Q: What are the two sequences?

A: The target, a gammaproteobacterial contact-dependent growth inhibition immunity protein: MTTFRKLIGNINVTKNPIQQSSLELWFERVIDIPFEELSVEDICRAIRQKLCIEQLIPRVLEVLADDPLAGEYYDGELISALSTIKIEDVKNKGIVLSKSKK

The starting nanobody binder: QVQLVESGGGLVQAGGSLRLSCAASGSTFSIFVMGWYRQAPGKERELVAAILIGTGSTYYADSVKGRFTISRDNAKNTVYLQMNSLKPEDTAVYYCAALNLLSGRLYWGQGTQVTVSS

Predicted complex (target, then binder):
């Protein structure tokens, strides 16, 4: 089963929940979830953060085949997240969450 | 808009081979992924294989790994599905699909029947 932990491992984060970012808290929640079990919102967040896009594609394709307007919070959320990626984002295996985006 | 035209389906004996082709036309610059789904009578549609156009990376369903190969011809916006060691359970309508980043939509071909006899 493919998971974020298997692909990029755990991220060293602050143990104090008050000091953890919402992104760090999210990643801790999903790190061991098999990709085929991720919610649409979790897929959308991973895509927006450019995490493991290549490995998420099969799940994306299954979701879109079932519901072209798939979204947790609104119709089309997944296609909106996809519009944020570029081809170079797909070639990267994953970005370390502790680094700032440029 | 994207149009997909499939070819190569037919009747084949178990153990045989077929090659499916899917040619994309129209607004093809933004196609990100192309792939094949199949649907057998009474079953849900399933993703069989996919190829990312920019990277060439491939995906295969577990049921077809080692037997099917997806490939692309960069010059023609065409993908192929080489199906070897065919089994009766591979019998289905095979659909080509393409994901376009600009629209965010999956576009579908008309489907081509593959029948594998024992």
């Amino acid at each position: 089963m493919t998971t974020f932990r298997k692909l990029i491992g755990n991220i060293n984060v602050t143990k104090n929940p008050i000091q953890q970012s919402s992104l760090e808290l999210w990643f801790e929640r999903v790190i061991d979830i098999p990709f085929e079990e991720l919610s649409v919102e979790d897929i959308c967040r991973a895509i927006r953060q450019k995490l493991c896009i290549e490995q998420l594609i099969p799940r994306v394709l299954e979701v879109l085949a079932d519901d072209p307007l798939a979204g947790e919070y609104y119709d089309g959320e997944l296609i909106s997240a996809l519009s944020t990626i570029k081809i170079e984002d797909v070639k990267n295996k994953g970005i370390v969450l502790s680094k700032s985006k440029k | 808009q994207v149009q997909l035209v499939e070819s190569g389906g037919g009747l084949v004996q178990a153990g045989g081979s077929l090659r499916l082709s899917c040619a994309a036309s129209g607004s093809t610059f933004s196609i990100f992924v192309m792939g094949w789904y199949r649907q057998a009578p009474g079953k849900e549609r399933e993703l069989v294989a996919a190829i990312l156009i920019g990277t060439g990376s491939t995906y295969y369903a577990d049921s077809v790994k080692g037997r099917f190969t997806i490939s692309r011809d960069n010059a023609k916006n065409t993908v192929y599905l080489q199906m070897n060691s065919l089994k009766p359970e591979d019998t289905a309508v095979y659909y080509c699909a393409a994901l376009n980043l600009l629209s965010g939509r999956l576009y579908w071909g008309q489907g081509t029947q593959v029948t594998v006899s024992s």

Numbering runs sequentially along each chain, without an antibody scheme. All structures and outcomes here are computed predictions, and real binding may differ.

Q: Where does the nanobody sit?

A: On a mostly helical, hydrophobic surface. Its framework residues Tyr37, Leu47 and Trp108 lie along target Pro58, Leu61 and Ala65. CDR1 covers target Ile57 and the patch formed by Ile85, Ile87 and Val90. CDR2 reaches target Glu54 and Lys91, while CDR3 leucines meet target Leu61, Leu64, Ala65 and Ile85.

Q: What happens with Y59P in CDR2 and L101V in CDR3?

A: Predicted binding is greatly reduced. In the starting design, binder Tyr59 rests on target Pro58 and binder Leu101 on target Ile85; the variant has no reliable placement. Both replacements shorten the reach, and proline also restricts the backbone, so either could be responsible.

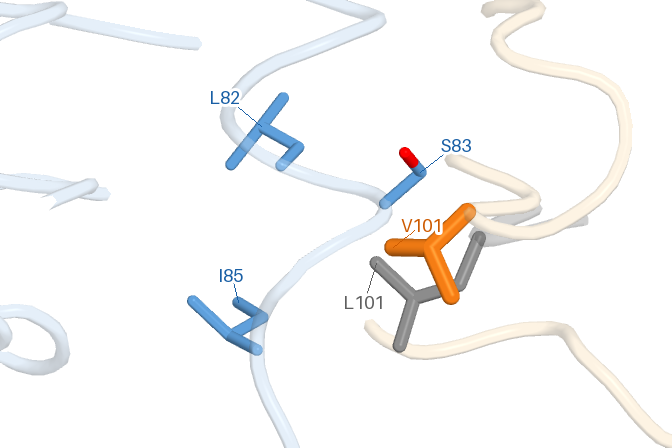
L101V near target Leu82, Ser83 and Ile85, with the old side chain gray, the new one orange and target residues blue. These views use one predicted model apiece and draw its polar contacts as dashes; the description keeps to bonds found in a majority of the models.

Q: How about L52Y, L99Y and G104Q?

A: The predicted effect is strongly negative. Binder Leu52 lies against target Glu54 and Ile57, and binder Leu99 against target Leu61, while binder Gly104 skims target Leu64 and Ile79. All three grow and no dependable pose emerges, which may reflect crowding.

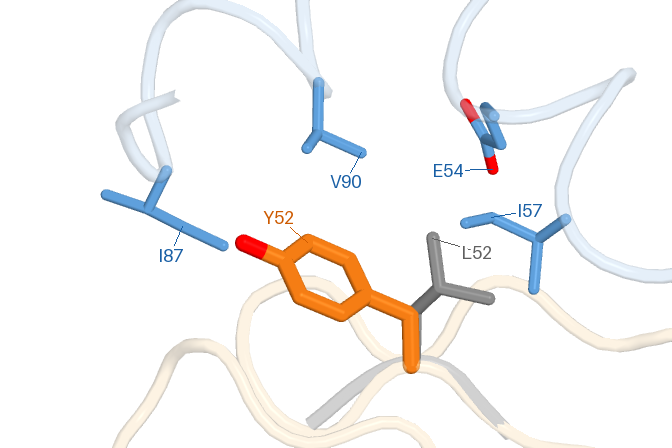
L52Y overlaid on the earlier pose, with target Glu54, Ile57, Ile87 and Val90.

Q: And L101I with L106V, both in CDR3?

A: They sharply reduce predicted binding. The binder's original leucines meet target Ile85 and target Leu64 and Ala65, respectively, but the variant cannot be docked with confidence. The replacements stay hydrophobic yet branch nearer the backbone, so shape may matter.

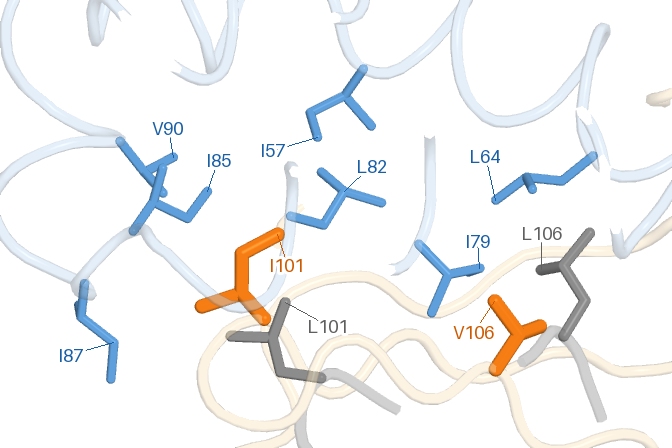
L101I and L106V among target Ile57, Leu64, Ile79, Leu82, Ile85, Ile87 and Val90.

Q: What does T28V do in CDR1?

A: Predicted binding is improved, and this variant becomes the incumbent. Neither side chain contacts the target consistently, so the effect is presumably indirect. Binder Ile31, Arg45 and Leu101 gain contacts with target Ile87, Ala65 and Ile57, respectively. Meanwhile binder Phe32 leaves target Ile57 and Val90, and binder Leu106 leaves target Leu64.

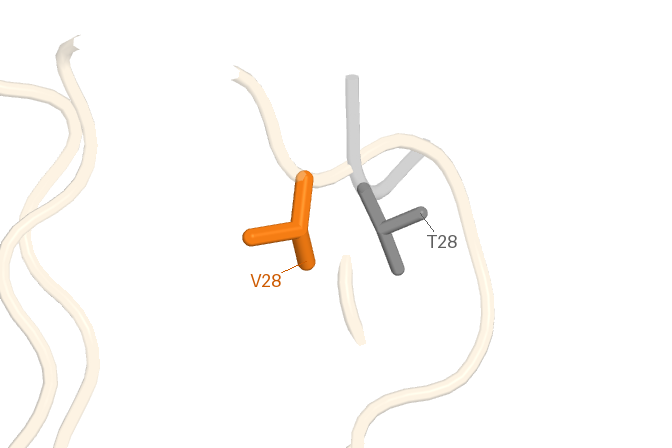
T28V, with the old binder overlaid on the new pose and no target residue close enough to draw.

Q: What about S57Y, L99I and L102F?

A: Against the incumbent, predicted binding is much reduced. Binder Ser57 normally hydrogen-bonds to target Glu54, binder Leu99 touches target Leu61 and Leu64, and binder Leu102 touches target Ile85. The variant's position is uncertain, and added aromatic bulk cannot be separated from altered branching as the cause.

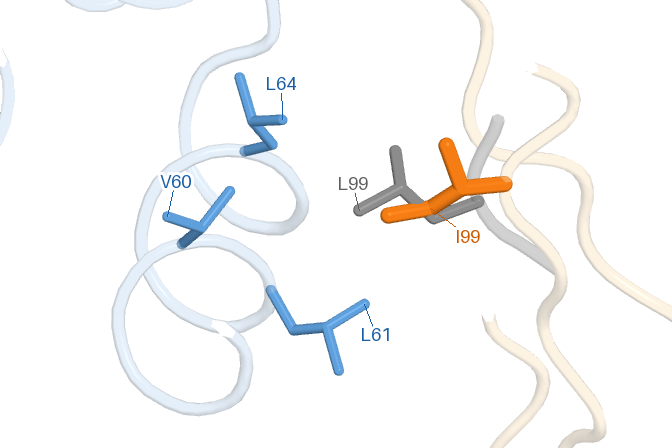
L99I overlaid on the earlier pose, with target Val60, Leu61 and Leu64.

Q: How do T55N and L106F fare?

A: Their predicted effect is heavily negative, with no trustworthy pose. In the incumbent, binder Thr55 hydrogen-bonds to target Glu54 and leans on target Lys91, while binder Leu106 covers target Ala65. Asparagine could upset the hydrogen-bond geometry, or phenylalanine could crowd the helix.

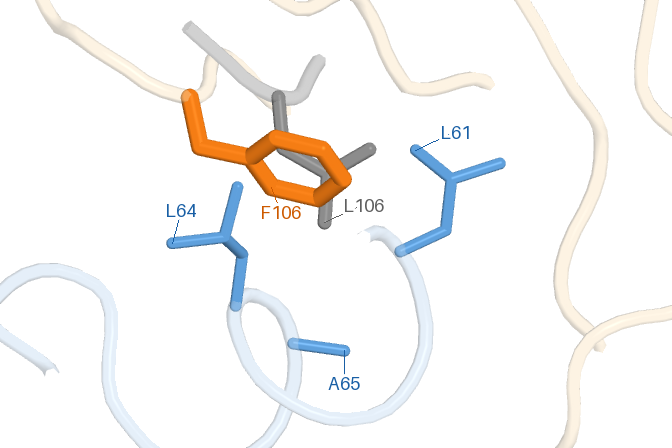
L106F beside target Leu61, Leu64 and Ala65.

Q: What comes of L52N and G54D in CDR2?

A: Predicted binding is reduced. Binder Asn52 stays against target Glu54 but loses leucine's contact with target Ile57. Binder Asp54, where glycine makes no regular contact, reaches target Ile87 and forms a salt bridge with target Lys91. Lost hydrophobic cover may outweigh that charge pair, though surrounding contacts also shift.

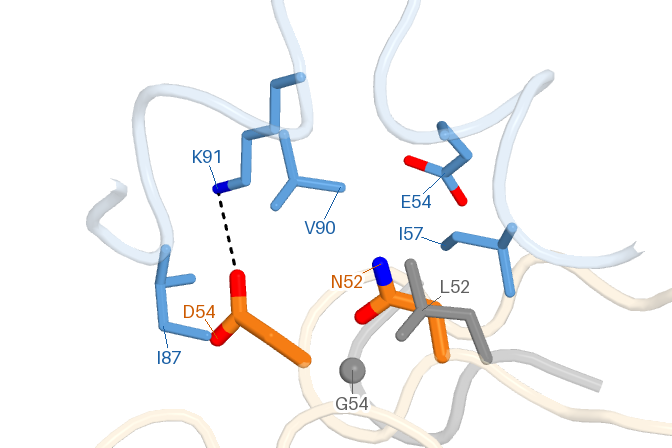
L52N and G54D with target Glu54, Ile57, Ile87, Val90 and Lys91.

Q: And the combination of F29D, T55S and L102F?

A: The predicted effect is negative. Binder position 29 stays off the interface, and binder Ser55 keeps the hydrogen bond to target Glu54 but loses target Lys91. Binder Phe102 gives up target Ile85 and only grazes target Ser83. Either loss of packing could contribute.

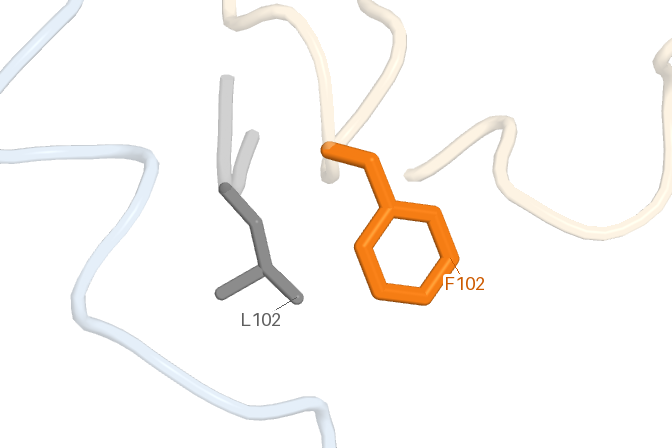
L102F, with the old binder overlaid on the new pose and no target residue close enough to draw.

Q: What does L101M do on its own?

A: It reduces predicted binding. The incumbent's Leu101 sits against target Ile57, whereas methionine merely brushes target Leu82, Ser83 and Ile85. The flexible, unbranched chain seems to fit less snugly, and binder Leu106 regaining target Leu64 does not compensate.

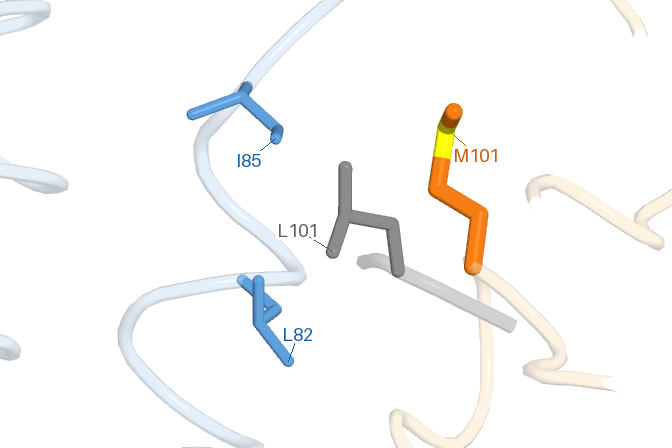
L101M near target Leu82 and Ile85, with the old binder overlaid on the new pose.

Q: And L102W, one position along?

A: Here too predicted binding is reduced. Like phenylalanine, tryptophan trades contact with target Ile85 for a glancing touch on target Ser83, suggesting that rings fit poorly here. Among other shifts, binder Arg45 loses its hydrogen bond to the backbone of target Ala65.

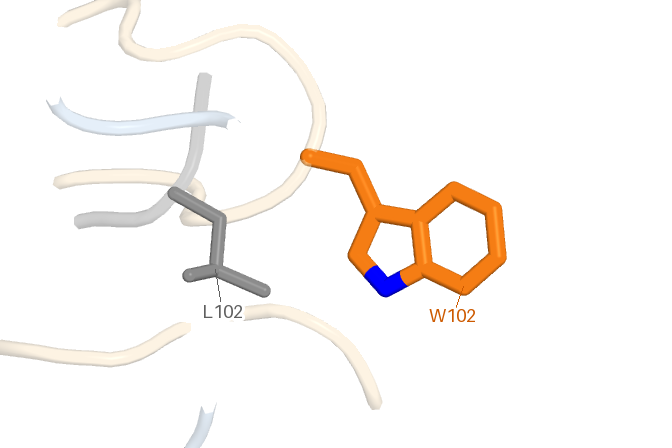
L102W, with the old binder overlaid on the new pose and no target residue close enough to draw.

Q: What happens when F32L accompanies L52N?

A: The predicted effect is strongly negative, and the binding mode is unresolved. Binder Phe32 has no persistent contact in the incumbent, whereas binder Leu52 meets target Glu54 and Ile57. A polar residue beside that isoleucine is a plausible cause, but is not isolated.

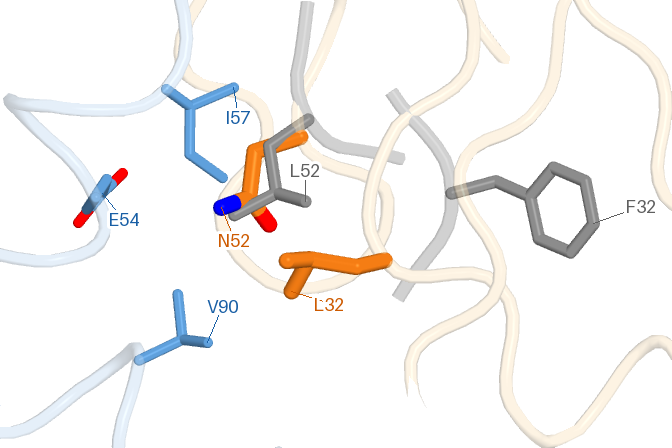
L52N and F32L with target Glu54, Ile57 and Val90.

Q: How about S30K, L52H and L99Y?

A: Predicted binding is markedly reduced, with no credible pose. Binder Ser30 only brushes target Ile87, but the two binder leucines cover target Ile57, Leu61 and Leu64. More polar rings may suit those aliphatic surfaces poorly, although the lysine could also contribute.

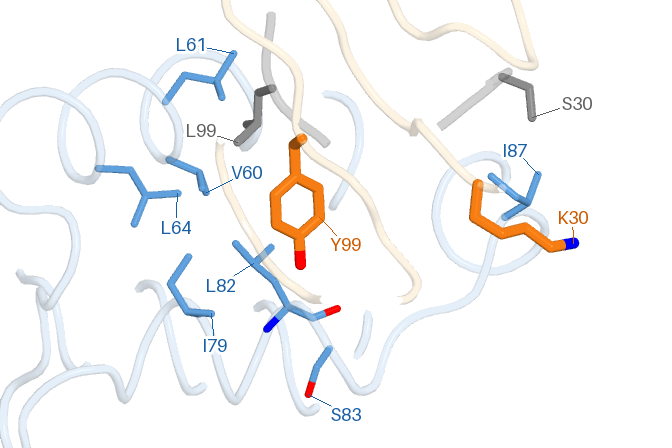
L99Y and S30K with target Val60, Leu61, Leu64, Ile79, Leu82, Ser83 and Ile87.

Q: What does L99I do alone?

A: It greatly reduces predicted binding. Binder Leu99 nestles against target Leu61 and Leu64, yet its isomer yields no reliable complex. Size and hydrophobicity hardly change, so the branch position probably matters. This substitution could by itself explain the result with S57Y and L102F.

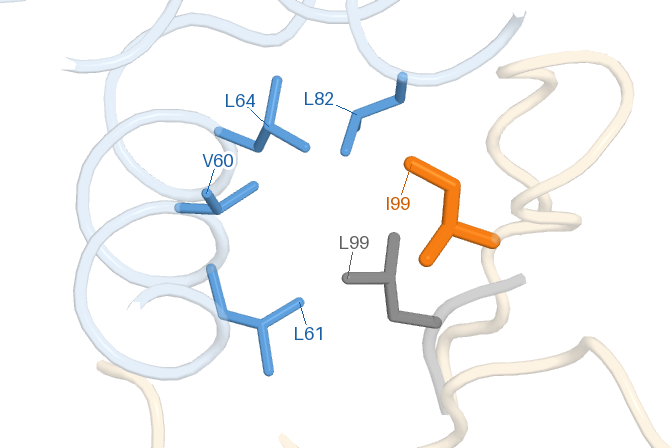
L99I beside target Val60, Leu61, Leu64 and Leu82.

Q: What about V33K in CDR1?

A: Its predicted effect is severely negative. Binder Val33 touches target Ile57, and with lysine the nanobody finds no convincing position. A long, charged chain is probably hard to accommodate against this hydrophobic helix face.

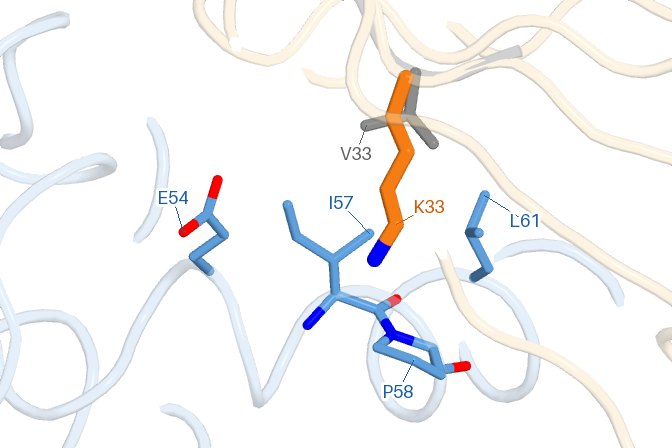
V33K overlaid on the earlier pose, with target Glu54, Ile57, Pro58 and Leu61.

Q: And F32L, V33A and G54D together?

A: Predicted binding is improved, and all three enter the incumbent. Binder Leu32 engages target Ile57 and Val90, which phenylalanine no longer holds, while the smaller Ala33 just skims target Ile57 and Leu61. Binder Asp54 adds contact with target Ile87 and Lys91, without a salt bridge. Binder Leu101 also gains target Lys86 and Ile87, though some contacts elsewhere lapse.

No single substitution can take the credit. Still, F32L and G54D each appear in a poorer variant with L52N, which points toward keeping binder Leu52.

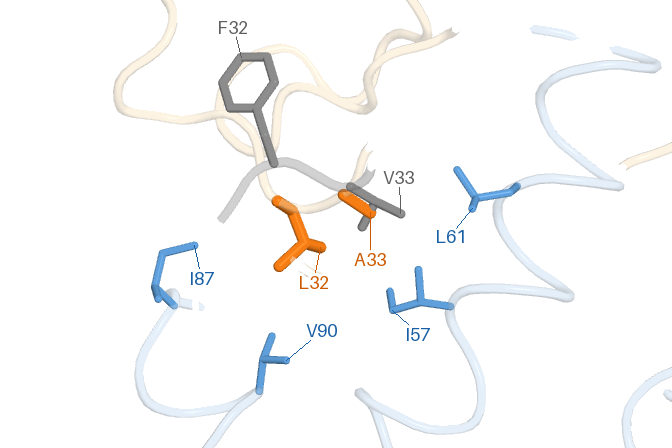
V33A and F32L with target Ile57, Leu61, Ile87 and Val90.

Q: What follows from T55D, S57V and L99V?

A: Predicted binding is drastically reduced, leaving the pose undetermined. The incumbent's Thr55 and Ser57 both hydrogen-bond to target Glu54; aspartate could repel it, and valine has no hydroxyl to offer. Binder Val99 may also fall short of target Leu61, which leucine reaches.

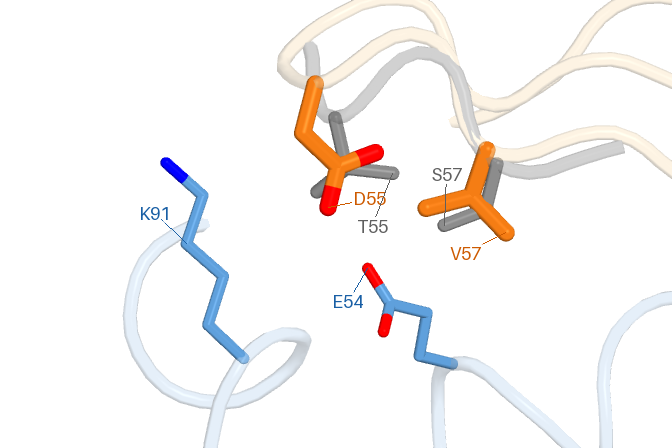
T55D and S57V near target Glu54 and Lys91.

Q: How do M34V in CDR1 and S103T in CDR3 fare?

A: The predicted effect is positive, making this the incumbent. Binder position 34 has no lasting target contact either way, and position 103 still only grazes target Ile79. Binder Thr55 packs less against target Glu54 but keeps its hydrogen bond. These contacts do not explain the gain.

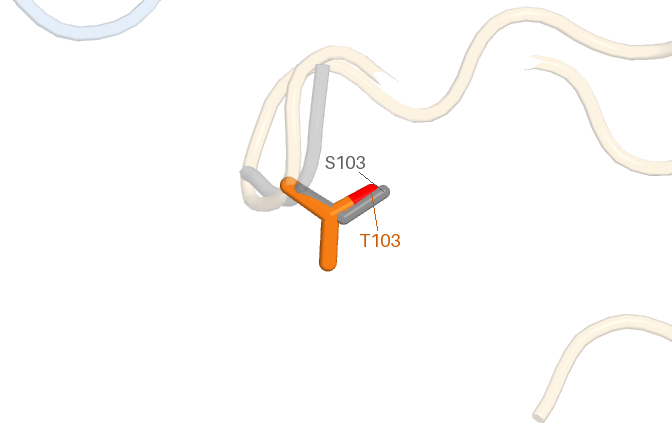
S103T, with no target residue close enough to draw.

Q: What does L99R do?

A: Predicted binding is far reduced. Arginine puts a long, charged chain where the binder's leucine meets target Leu61, and no dependable complex results. That fits a hydrophobic spot with narrow shape requirements.

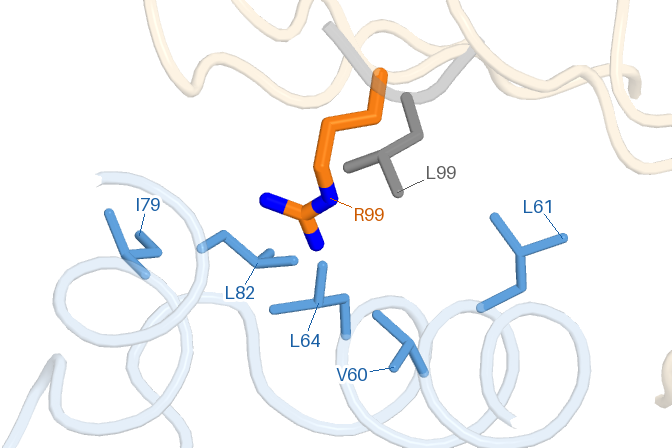
L99R overlaid on the earlier pose, with target Val60, Leu61, Leu64, Ile79 and Leu82.

Q: And F29D by itself?

A: Predicted binding is essentially unchanged, so the incumbent keeps Phe29. Neither side chain engages the target steadily. This suggests that T55S or L102F accounts for the earlier reduction, although the background now differs.

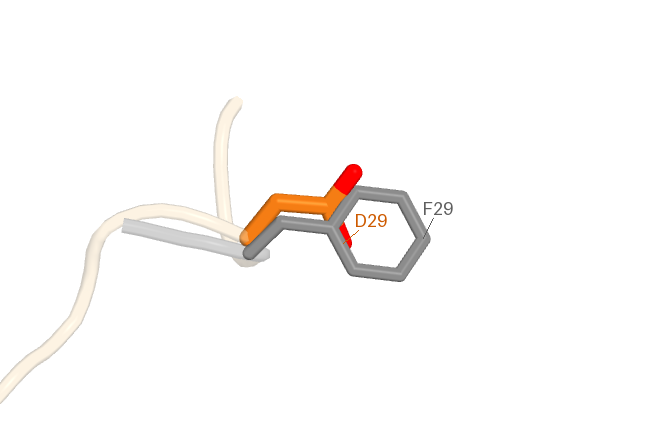
F29D, with no target residue close enough to draw.

Q: Which design is best overall?

A: The one carrying T28V, F32L, V33A, M34V, G54D and S103T. Its predicted binding is greatly improved over the start, with moderate confidence in the interface.

Its sequence: QVQLVESGGGLVQAGGSLRLSCAASGSVFSILAVGWYRQAPGKERELVAAILIDTGSTYYADSVKGRFTISRDNAKNTVYLQMNSLKPEDTAVYYCAALNLLTGRLYWGQGTQVTVSS

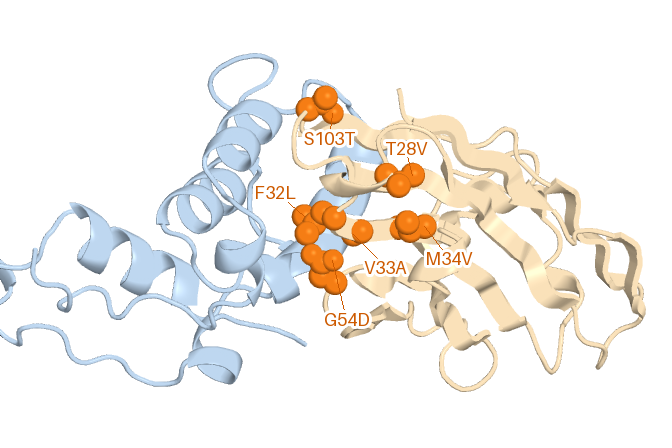
The whole final complex, with the target pale blue, the binder pale orange and side chains that differ from the start as orange spheres.

Q: What does this target want from a binder?

A: The predictions favor closely fitted aliphatic side chains on its hydrophobic surface. The clearest cases are binder Leu99 on target Leu61 and binder Leu101 by target Ile85, Lys86 and Ile87. The best design also sets Leu32 and Leu52 against target Ile57 and Leu106 against target Leu64 and Ala65, with a small residue at 33 and leucine at 102.

At the polar edge, it keeps the hydroxyls of binder Thr55 and Ser57 for target Glu54, with binder Asp54 beside target Ile87. Binder Tyr37 and Arg45 hydrogen-bond to the target backbone at Leu61 and Ala65, while binder Leu47, Tyr59 and Trp108 line the same helix, although none of these is tested alone.

The predictions disfavor positive charge at binder positions 33 and 99, isoleucine at 99, methionine at 101 and aromatic rings at 102. Replacing binder Leu52 or Leu106 also looks unfavorable, though that evidence comes only from combined substitutions.